The target is a bacterial protein of the ribonuclease HI family, enzymes that cleave the RNA strand of RNA–DNA hybrids. The binder is a 113-residue nanobody, numbered sequentially along its chain rather than by an antibody scheme.

Target sequence: MRKLYLYTDGASLGNPGPAGIGIILKDEEGKVLKQLGEPIGVATNNEAEYQALLRGLEEAIRCGVEHLVWYTDSELLARQWQGKYTVRSPNLRVLFQKARQLASRIPRMEVYHQAREHNHAADRLARKAARRVQSAP

Starting nanobody: EVQLVESGGGVVQPGGSLRLSCVASRITVSTSSMAWYRQTPGNQRDWLATIKSSGRIFYADSVKGRFTVSRDNAKNTVYLQMNSLRPEDTALYYCRDDDRDYWGQGTLVTVSS

Backbone model:
């Protein structure tokens, strides 16, 4: 069973503001299979967090994941994923539904909420990408 | 409080069949990702099969072709049909709501001659 570890973070320099995402995908031995930071234009923090999840799910699926362990420092996303919080925002609901559709292709998926200081690499990628939006001509 | 209750375990000879049931309360199985796991003493729980809210079903390689997951939405119940049972299938079998991380108490299956 192919087990992969996904670390995601979204950053916005305003809420809404210049935003980016960071994704790190690792195998069971800790080998980085994919590492990326991408600008996403202007977005809220929560929109950026969901965009990071969507991109991470796409990459995990391309790598043939069968068991995905997803780490996020967003309590809101983790609880919404678990069905413990309602997704009320129309924009977030669209992103949530897209993420659920992607996750339906993955046999087993788990989410863990962890503190930001334990998600440094993904956070750094997301913030760097957000600053690229801020600096764009 | 969410409650998942497994039943249908027992003693069966090799080659035999059993059907396990998982009755859920305070959640709706048709909108949840429901899964079956098993555990032998001293080991971690092994994933066996998942039925997604979409109805898509996945199986572990060790049980493909022998085990079948289904659900009955009217009874809020998930089933595991186990065929061609082997002594290595002896375990405590658990139902889980993978989305909410709720577990049942388990039902024991013993396969022995």
């Amino acid at each position: 069973m192919r087990k992969l570890y996904l670390y995601t973070d979204g950053a916005s320099l305003g809420n809404p503001g210049p935003a980016g995402i960071g994704i790190i995908l690792k195998d069971e031995e800790g080998k980085v299979l994919k590492q990326l930071g991408e600008p996403i234009g202007v977005a809220t923090n929560n929109e950026a967090e969901y965009q990071a999840l969507l991109r991470g799910l796409e990459e995990a699926i391309r790598c043939g994941v069968e068991h995905l362990v997803w780490y996020t420092d967003s309590e809101l996303l983790a609880r919404q994923w678990q069905g413990k919080y309602t997704v009320r925002s129309p924009n977030l609901r669209v992103l949530f539904q897209k993420a659920r559709q992607l996750a339906s292709r993955i046999p087993r998926m788990e989410v863990y909420h962890q503190a930001r200081e334990h998600n440094h690499a993904a956070d750094r990628l997301a913030r760097k990408a957000a600053r690229r939006v801020q600096s764009a001509p | 409080e969410v409650q998942l209750v497994e039943s249908g375990g027992g003693v069966v000879q090799p080659g035999g069949s059993l059907r396990l049931s998982c009755v859920a309360s305070r959640i709706t199985v048709s909108t949840s990702s429901m899964a079956w796991y098993r555990q032998t003493p001293g080991n971690q729980r092994d994933w066996l099969a998942t039925i997604k809210s979409s109805g898509r079903i996945f199986y572990a390689d060790s049980v493909k072709g022998r085990f079948t997951v289904s659900r009955d939405n009217a009874k809020n119940t998930v089933y595991l049909q186990m065929n061609s049972l082997r002594p290595e299938d002896t375990a405590l079998y658990y139902c889980r709501d993978d989305d909410r991380d709720y577990w049942g108490q388990g039902t024991l299956v013993t396969v022995s001659s």

The site runs from a target helix bearing R100, A103, S104 and R105, through the I106–P107 loop, into the strand from R108 to Y112, with W81, Q82 and M1 nearby. At the start, the nanobody's CDR2 meets the helix end and loop, its framework residues Y37 and W47 lie against target R108, and its CDR3 reaches target R100. All structures and effects on binding here are computed, not measured.

## Design 1: D99Y

The binder with D99Y is a stronger predicted hit than the starting nanobody, and becomes the working design. In CDR3, D99 forms a salt bridge with target R100, whereas tyrosine rests against both that arginine and target W81. Burying a ring against an indole and an arginine side chain is probably worth more than the ion pair.

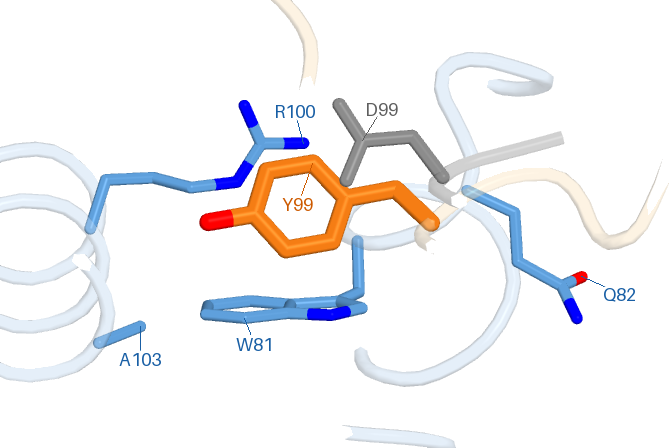
D99Y near target W81, Q82, R100 and A103, with the old side chain gray, the new one orange and target residues blue. Dashes in these pictures mark polar contacts in a single prediction; the text counts only contacts that most of the models share.

## Design 2: D98Y

The predicted grip of the D98Y variant loosens sharply. The CDR3 aspartate only grazes target P107 and M109, yet with tyrosine there the nanobody has no reliable placement. Such light contacts do not explain the loss, though the ring may be too bulky.

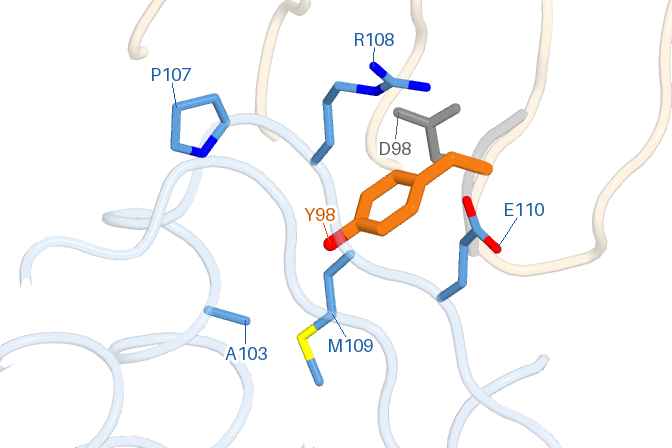
D98Y, laid onto the earlier pose, near target P107, R108 and M109.

## Design 3: F58E

Adding F58E should make binding much weaker. F58, in CDR2, covers target R105, I106 and P107, and the glutamate variant finds no convincing position. A carboxylate might seem to suit the nearby arginine, but apparently cannot replace a ring lying on the loop.

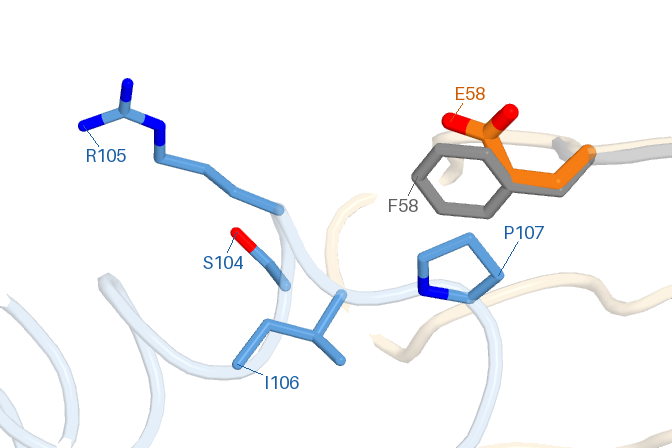
F58E, laid onto the earlier pose, beside target R105, I106 and P107.

## Design 4: F58L

With F58L, the target is expected to find the nanobody a far looser partner. Leucine keeps the position hydrophobic, but the docking becomes uncertain. This suggests that target R105–P107 needs the broad, flat face of phenylalanine.

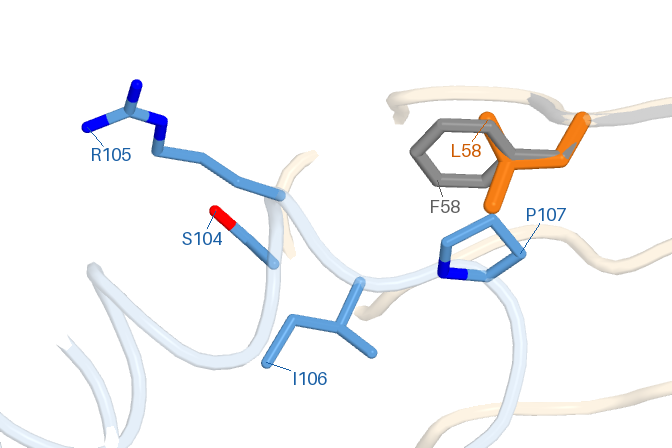
F58L, laid onto the earlier pose, beside target R105, I106 and P107.

## Design 5: K52W

K52W is expected to weaken the complex greatly. The CDR2 lysine lies along target S104 and hydrogen-bonds to the backbone of target I106. With tryptophan no dependable complex emerges, perhaps because a rigid indole cannot reach the backbone as a slender amine does.

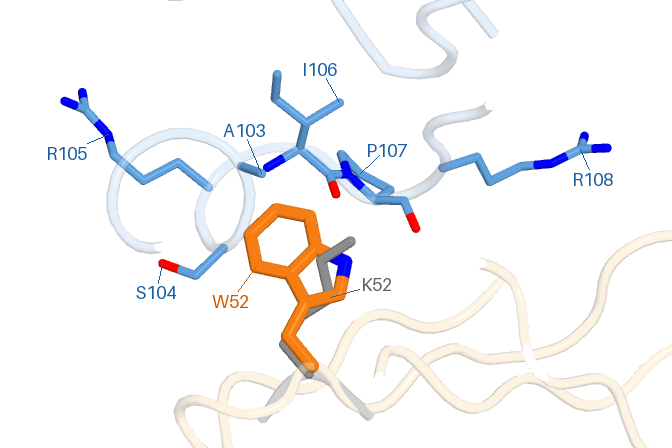
K52W, laid onto the earlier pose, near target A103, S104 and I106.

## Design 6: K52R/D98I

The K52R/D98I variant probably binds much worse. Arginine keeps the charge of K52 but changes the group offered to the target I106 backbone, while isoleucine removes the CDR3 carboxylate. The binding mode is left unresolved, and either mutation could be responsible.

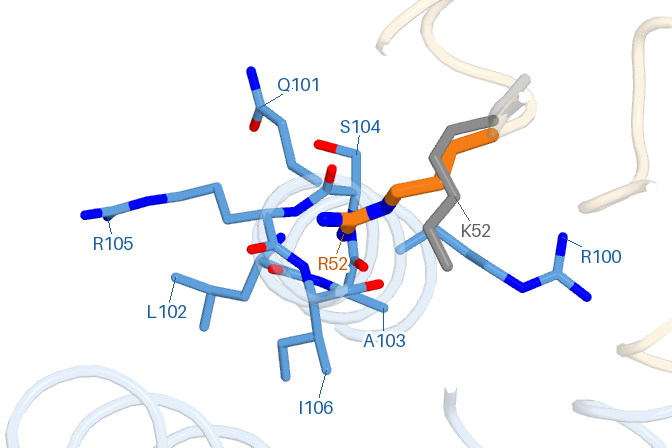
K52R, laid onto the earlier pose, near target A103, S104 and I106.

## Design 7: I57L

The binder with I57L is a stronger predicted hit, and takes over as the working design. Neither isoleucine nor leucine at this CDR2 position keeps a lasting contact with the target. Any benefit is presumably indirect, perhaps in how neighboring F58 is presented.

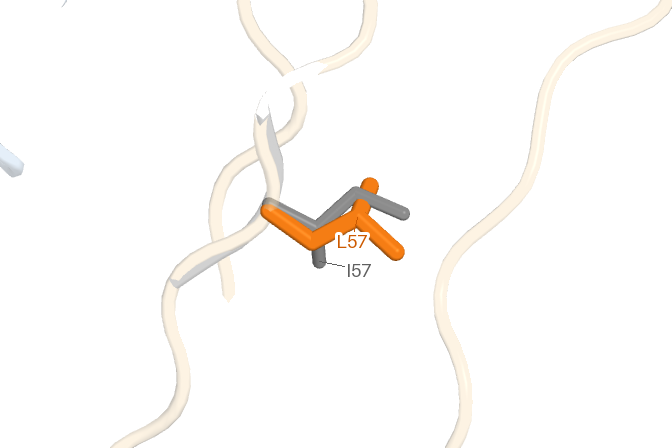
I57L, with no target residue close enough to be drawn.

## Design 8: F58Y

The modelled grip of the F58Y variant loosens. Tyrosine stays against target P107 and gains a hydrogen bond to the target S104 backbone, but gives up phenylalanine's packing with R105 and I106. The ring seems to preserve the docking, while the new bond fails to repay the lost surface.

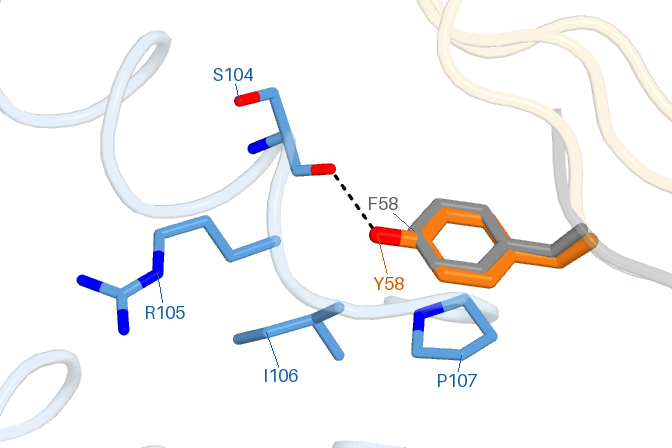
F58Y beside target S104, R105, I106 and P107.

## Design 9: D98E

Adding D98E should make binding far weaker. The aspartate now brushes target R108, M109 and E110, and glutamate brushes only R108 and M109. That small difference hardly accounts for the result. Since the charge is unchanged, the short side chain may matter, possibly for shaping CDR3.

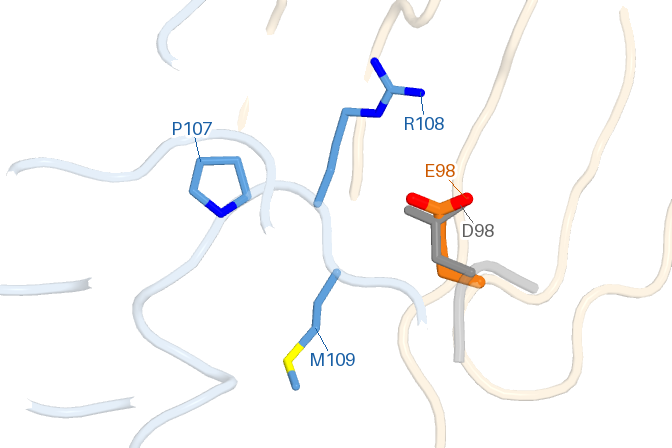
D98E near target P107, R108 and M109.

## Design 10: Y99S/R100Y

Given Y99S/R100Y, the nanobody is predicted to be a much looser partner. The pair removes the ring that meets target W81 and R100, and replaces the binder's own R100, which leans on target Q82. No credible pose remains, so a tyrosine one position along evidently does not rescue the interface.

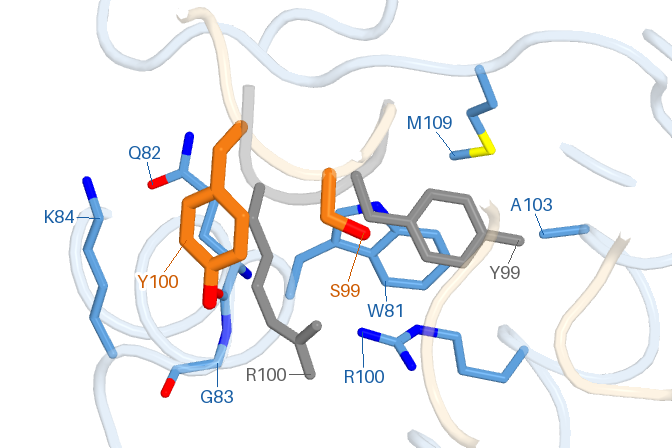
Y99S/R100Y, laid onto the earlier pose, near target W81, Q82 and R100.

## Design 11: S54V/R100V

S54V/R100V is expected to strengthen the complex, and both mutations join the working design. In CDR2, valine at 54 skims target S104 just as serine does. Valine at binder position 100 makes less contact with target Q82 than arginine, but neighboring Y99 gains a backbone hydrogen bond to Q82 and packing against target M109. CDR3 may be settling more closely, although neither mutation can be credited alone.

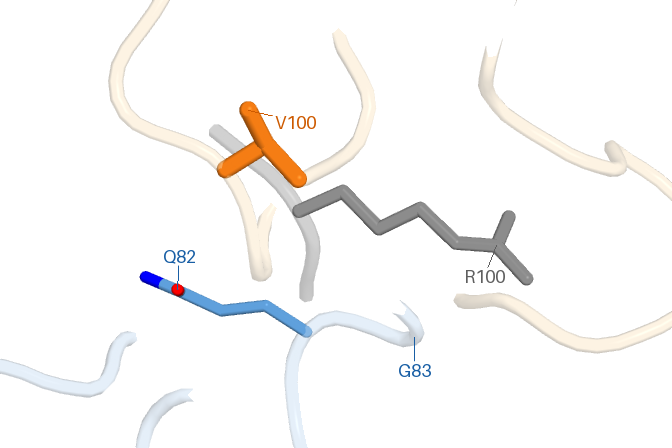
R100V near target Q82 and G83.

## Design 12: Y99S

The Y99S variant probably binds far worse. Serine still touches target W81, but loses the tyrosine's contacts with target R100 and M109 and the backbone bond to Q82. The hydrogen bond from the backbone of CDR1 T31 to target R100 also goes, as does the salt bridge from binder R96 to target E110. The ring therefore appears to steady the wider interface.

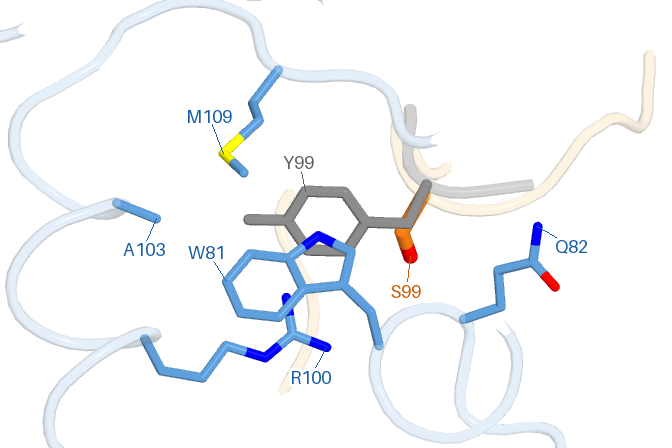
Y99S near target W81, Q82, R100 and M109.

## Design 13: K52L/F58Y

The binder with K52L/F58Y is a much weaker predicted hit, with no settled orientation. K52 now hydrogen-bonds to the backbone of both target A103 and I106, which a leucine side chain cannot do. F58Y alone was less damaging in an earlier background, so losing the amine probably adds to its cost.

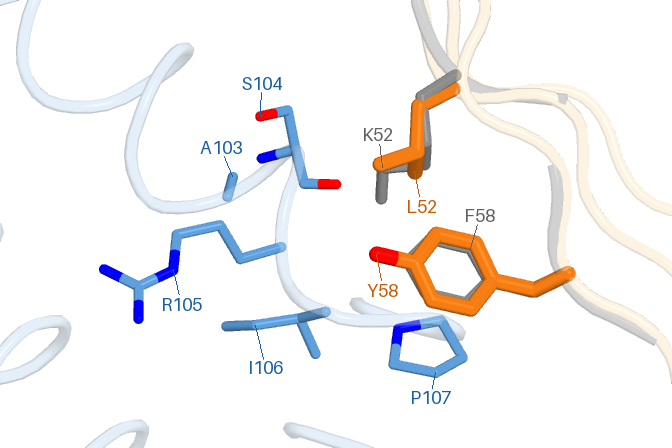
K52L/F58Y, laid onto the earlier pose, beside target A103 through P107.

## Design 14: K52W

Tried on the current working design, K52W again loosens the predicted grip severely. Tryptophan displaces the lysine that bonds to target A103 and I106, and the docking is once more uncertain. The mutations gained since design 5 do not compensate.

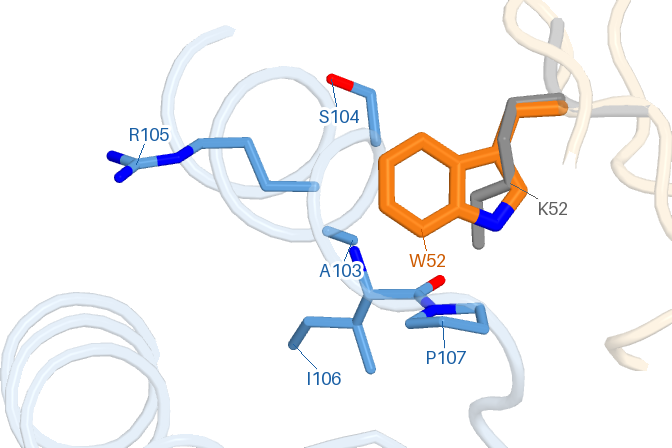
K52W, laid onto the earlier pose, near target A103, S104 and I106.

## Design 15: R96S/D98R

Adding R96S/D98R should make binding much weaker, and leaves no trustworthy pose. Serine cannot keep the salt bridge from CDR3 R96 to target E110, and arginine at 98 puts a long cation where aspartate lightly meets target P107–E110, including R108. Both changes are plausible causes, and their effects cannot be separated.

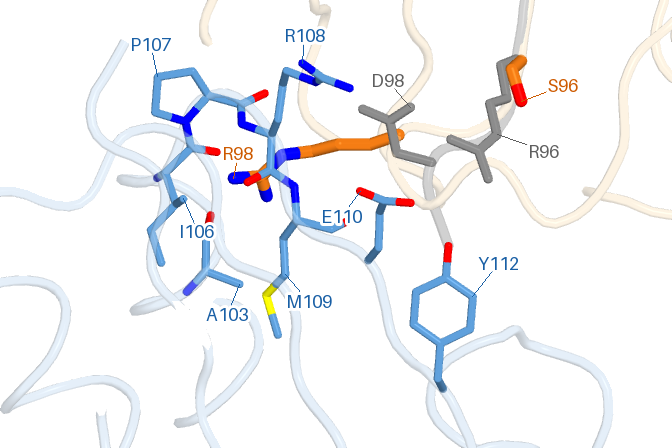
R96S/D98R, laid onto the earlier pose, near target P107, R108, M109 and E110.

## Design 16: F58D

With F58D, the target should find the nanobody a far looser partner. As with glutamate, no clear binding mode survives. A short, charged side chain presumably cannot cover target R105, I106 and P107 as the ring does.

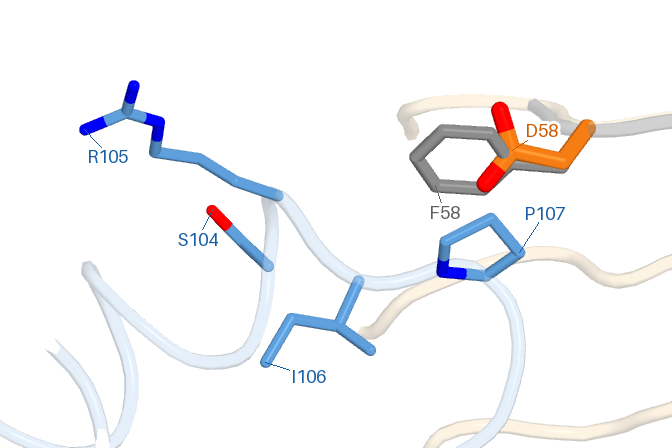
F58D, laid onto the earlier pose, beside target R105, I106 and P107.

## Design 17: K52Y/Y99D

K52Y/Y99D is expected to weaken the complex drastically. It removes both the amine serving the target A103 and I106 backbone and the ring against target W81, R100 and M109. The starting nanobody docks with D99, whereas this variant cannot be placed reliably, which hints that K52Y contributes.

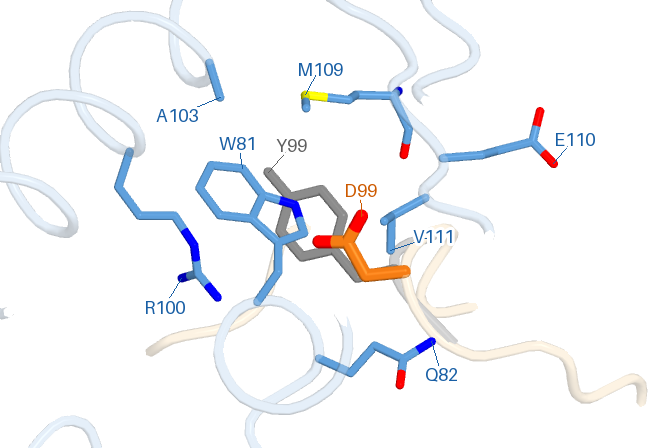
K52Y/Y99D is represented here by Y99D, laid onto the earlier pose near target W81, Q82, R100 and M109.

## What the target wants

The best design overall is design 11, which carries S54V/I57L/D99Y/R100V. It has a confidently modelled interface and is predicted to bind far better than the starting nanobody.

Final sequence: EVQLVESGGGVVQPGGSLRLSCVASRITVSTSSMAWYRQTPGNQRDWLATIKSVGRLFYADSVKGRFTVSRDNAKNTVYLQMNSLRPEDTALYYCRDDYVDYWGQGTLVTVSS

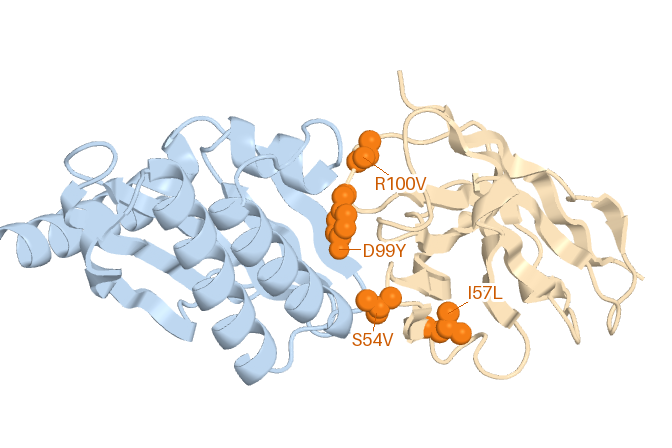
The final complex, with the target pale blue, the binder pale orange and side chains that differ from the start as orange spheres.

The predictions favor a ring on each side of the site: tyrosine at binder position 99 against target W81, R100 and M109, and phenylalanine at 58 over target R105–P107. They also favor lysine at 52, whose flexible chain brings an amine to the backbone of target A103 and I106, and a short aspartate at 98, for reasons the contacts leave unclear. Leucine at 57 and the paired valines at 54 and 100 seem to help indirectly.

Binder R96 pairs with target E110, though it is never changed alone. Binder T31, Y37, W47 and T50 supply further contacts with target R100, R108, P107 and M1, but go untested.

The mutations to avoid are those that shrink either ring, put an acid at 58 or replace K52. Even conservative swaps such as F58Y and D98E lose predicted affinity. Although the site is rich in arginine, the predictions reward well-fitted aromatic surface and backbone hydrogen bonds over added negative charge.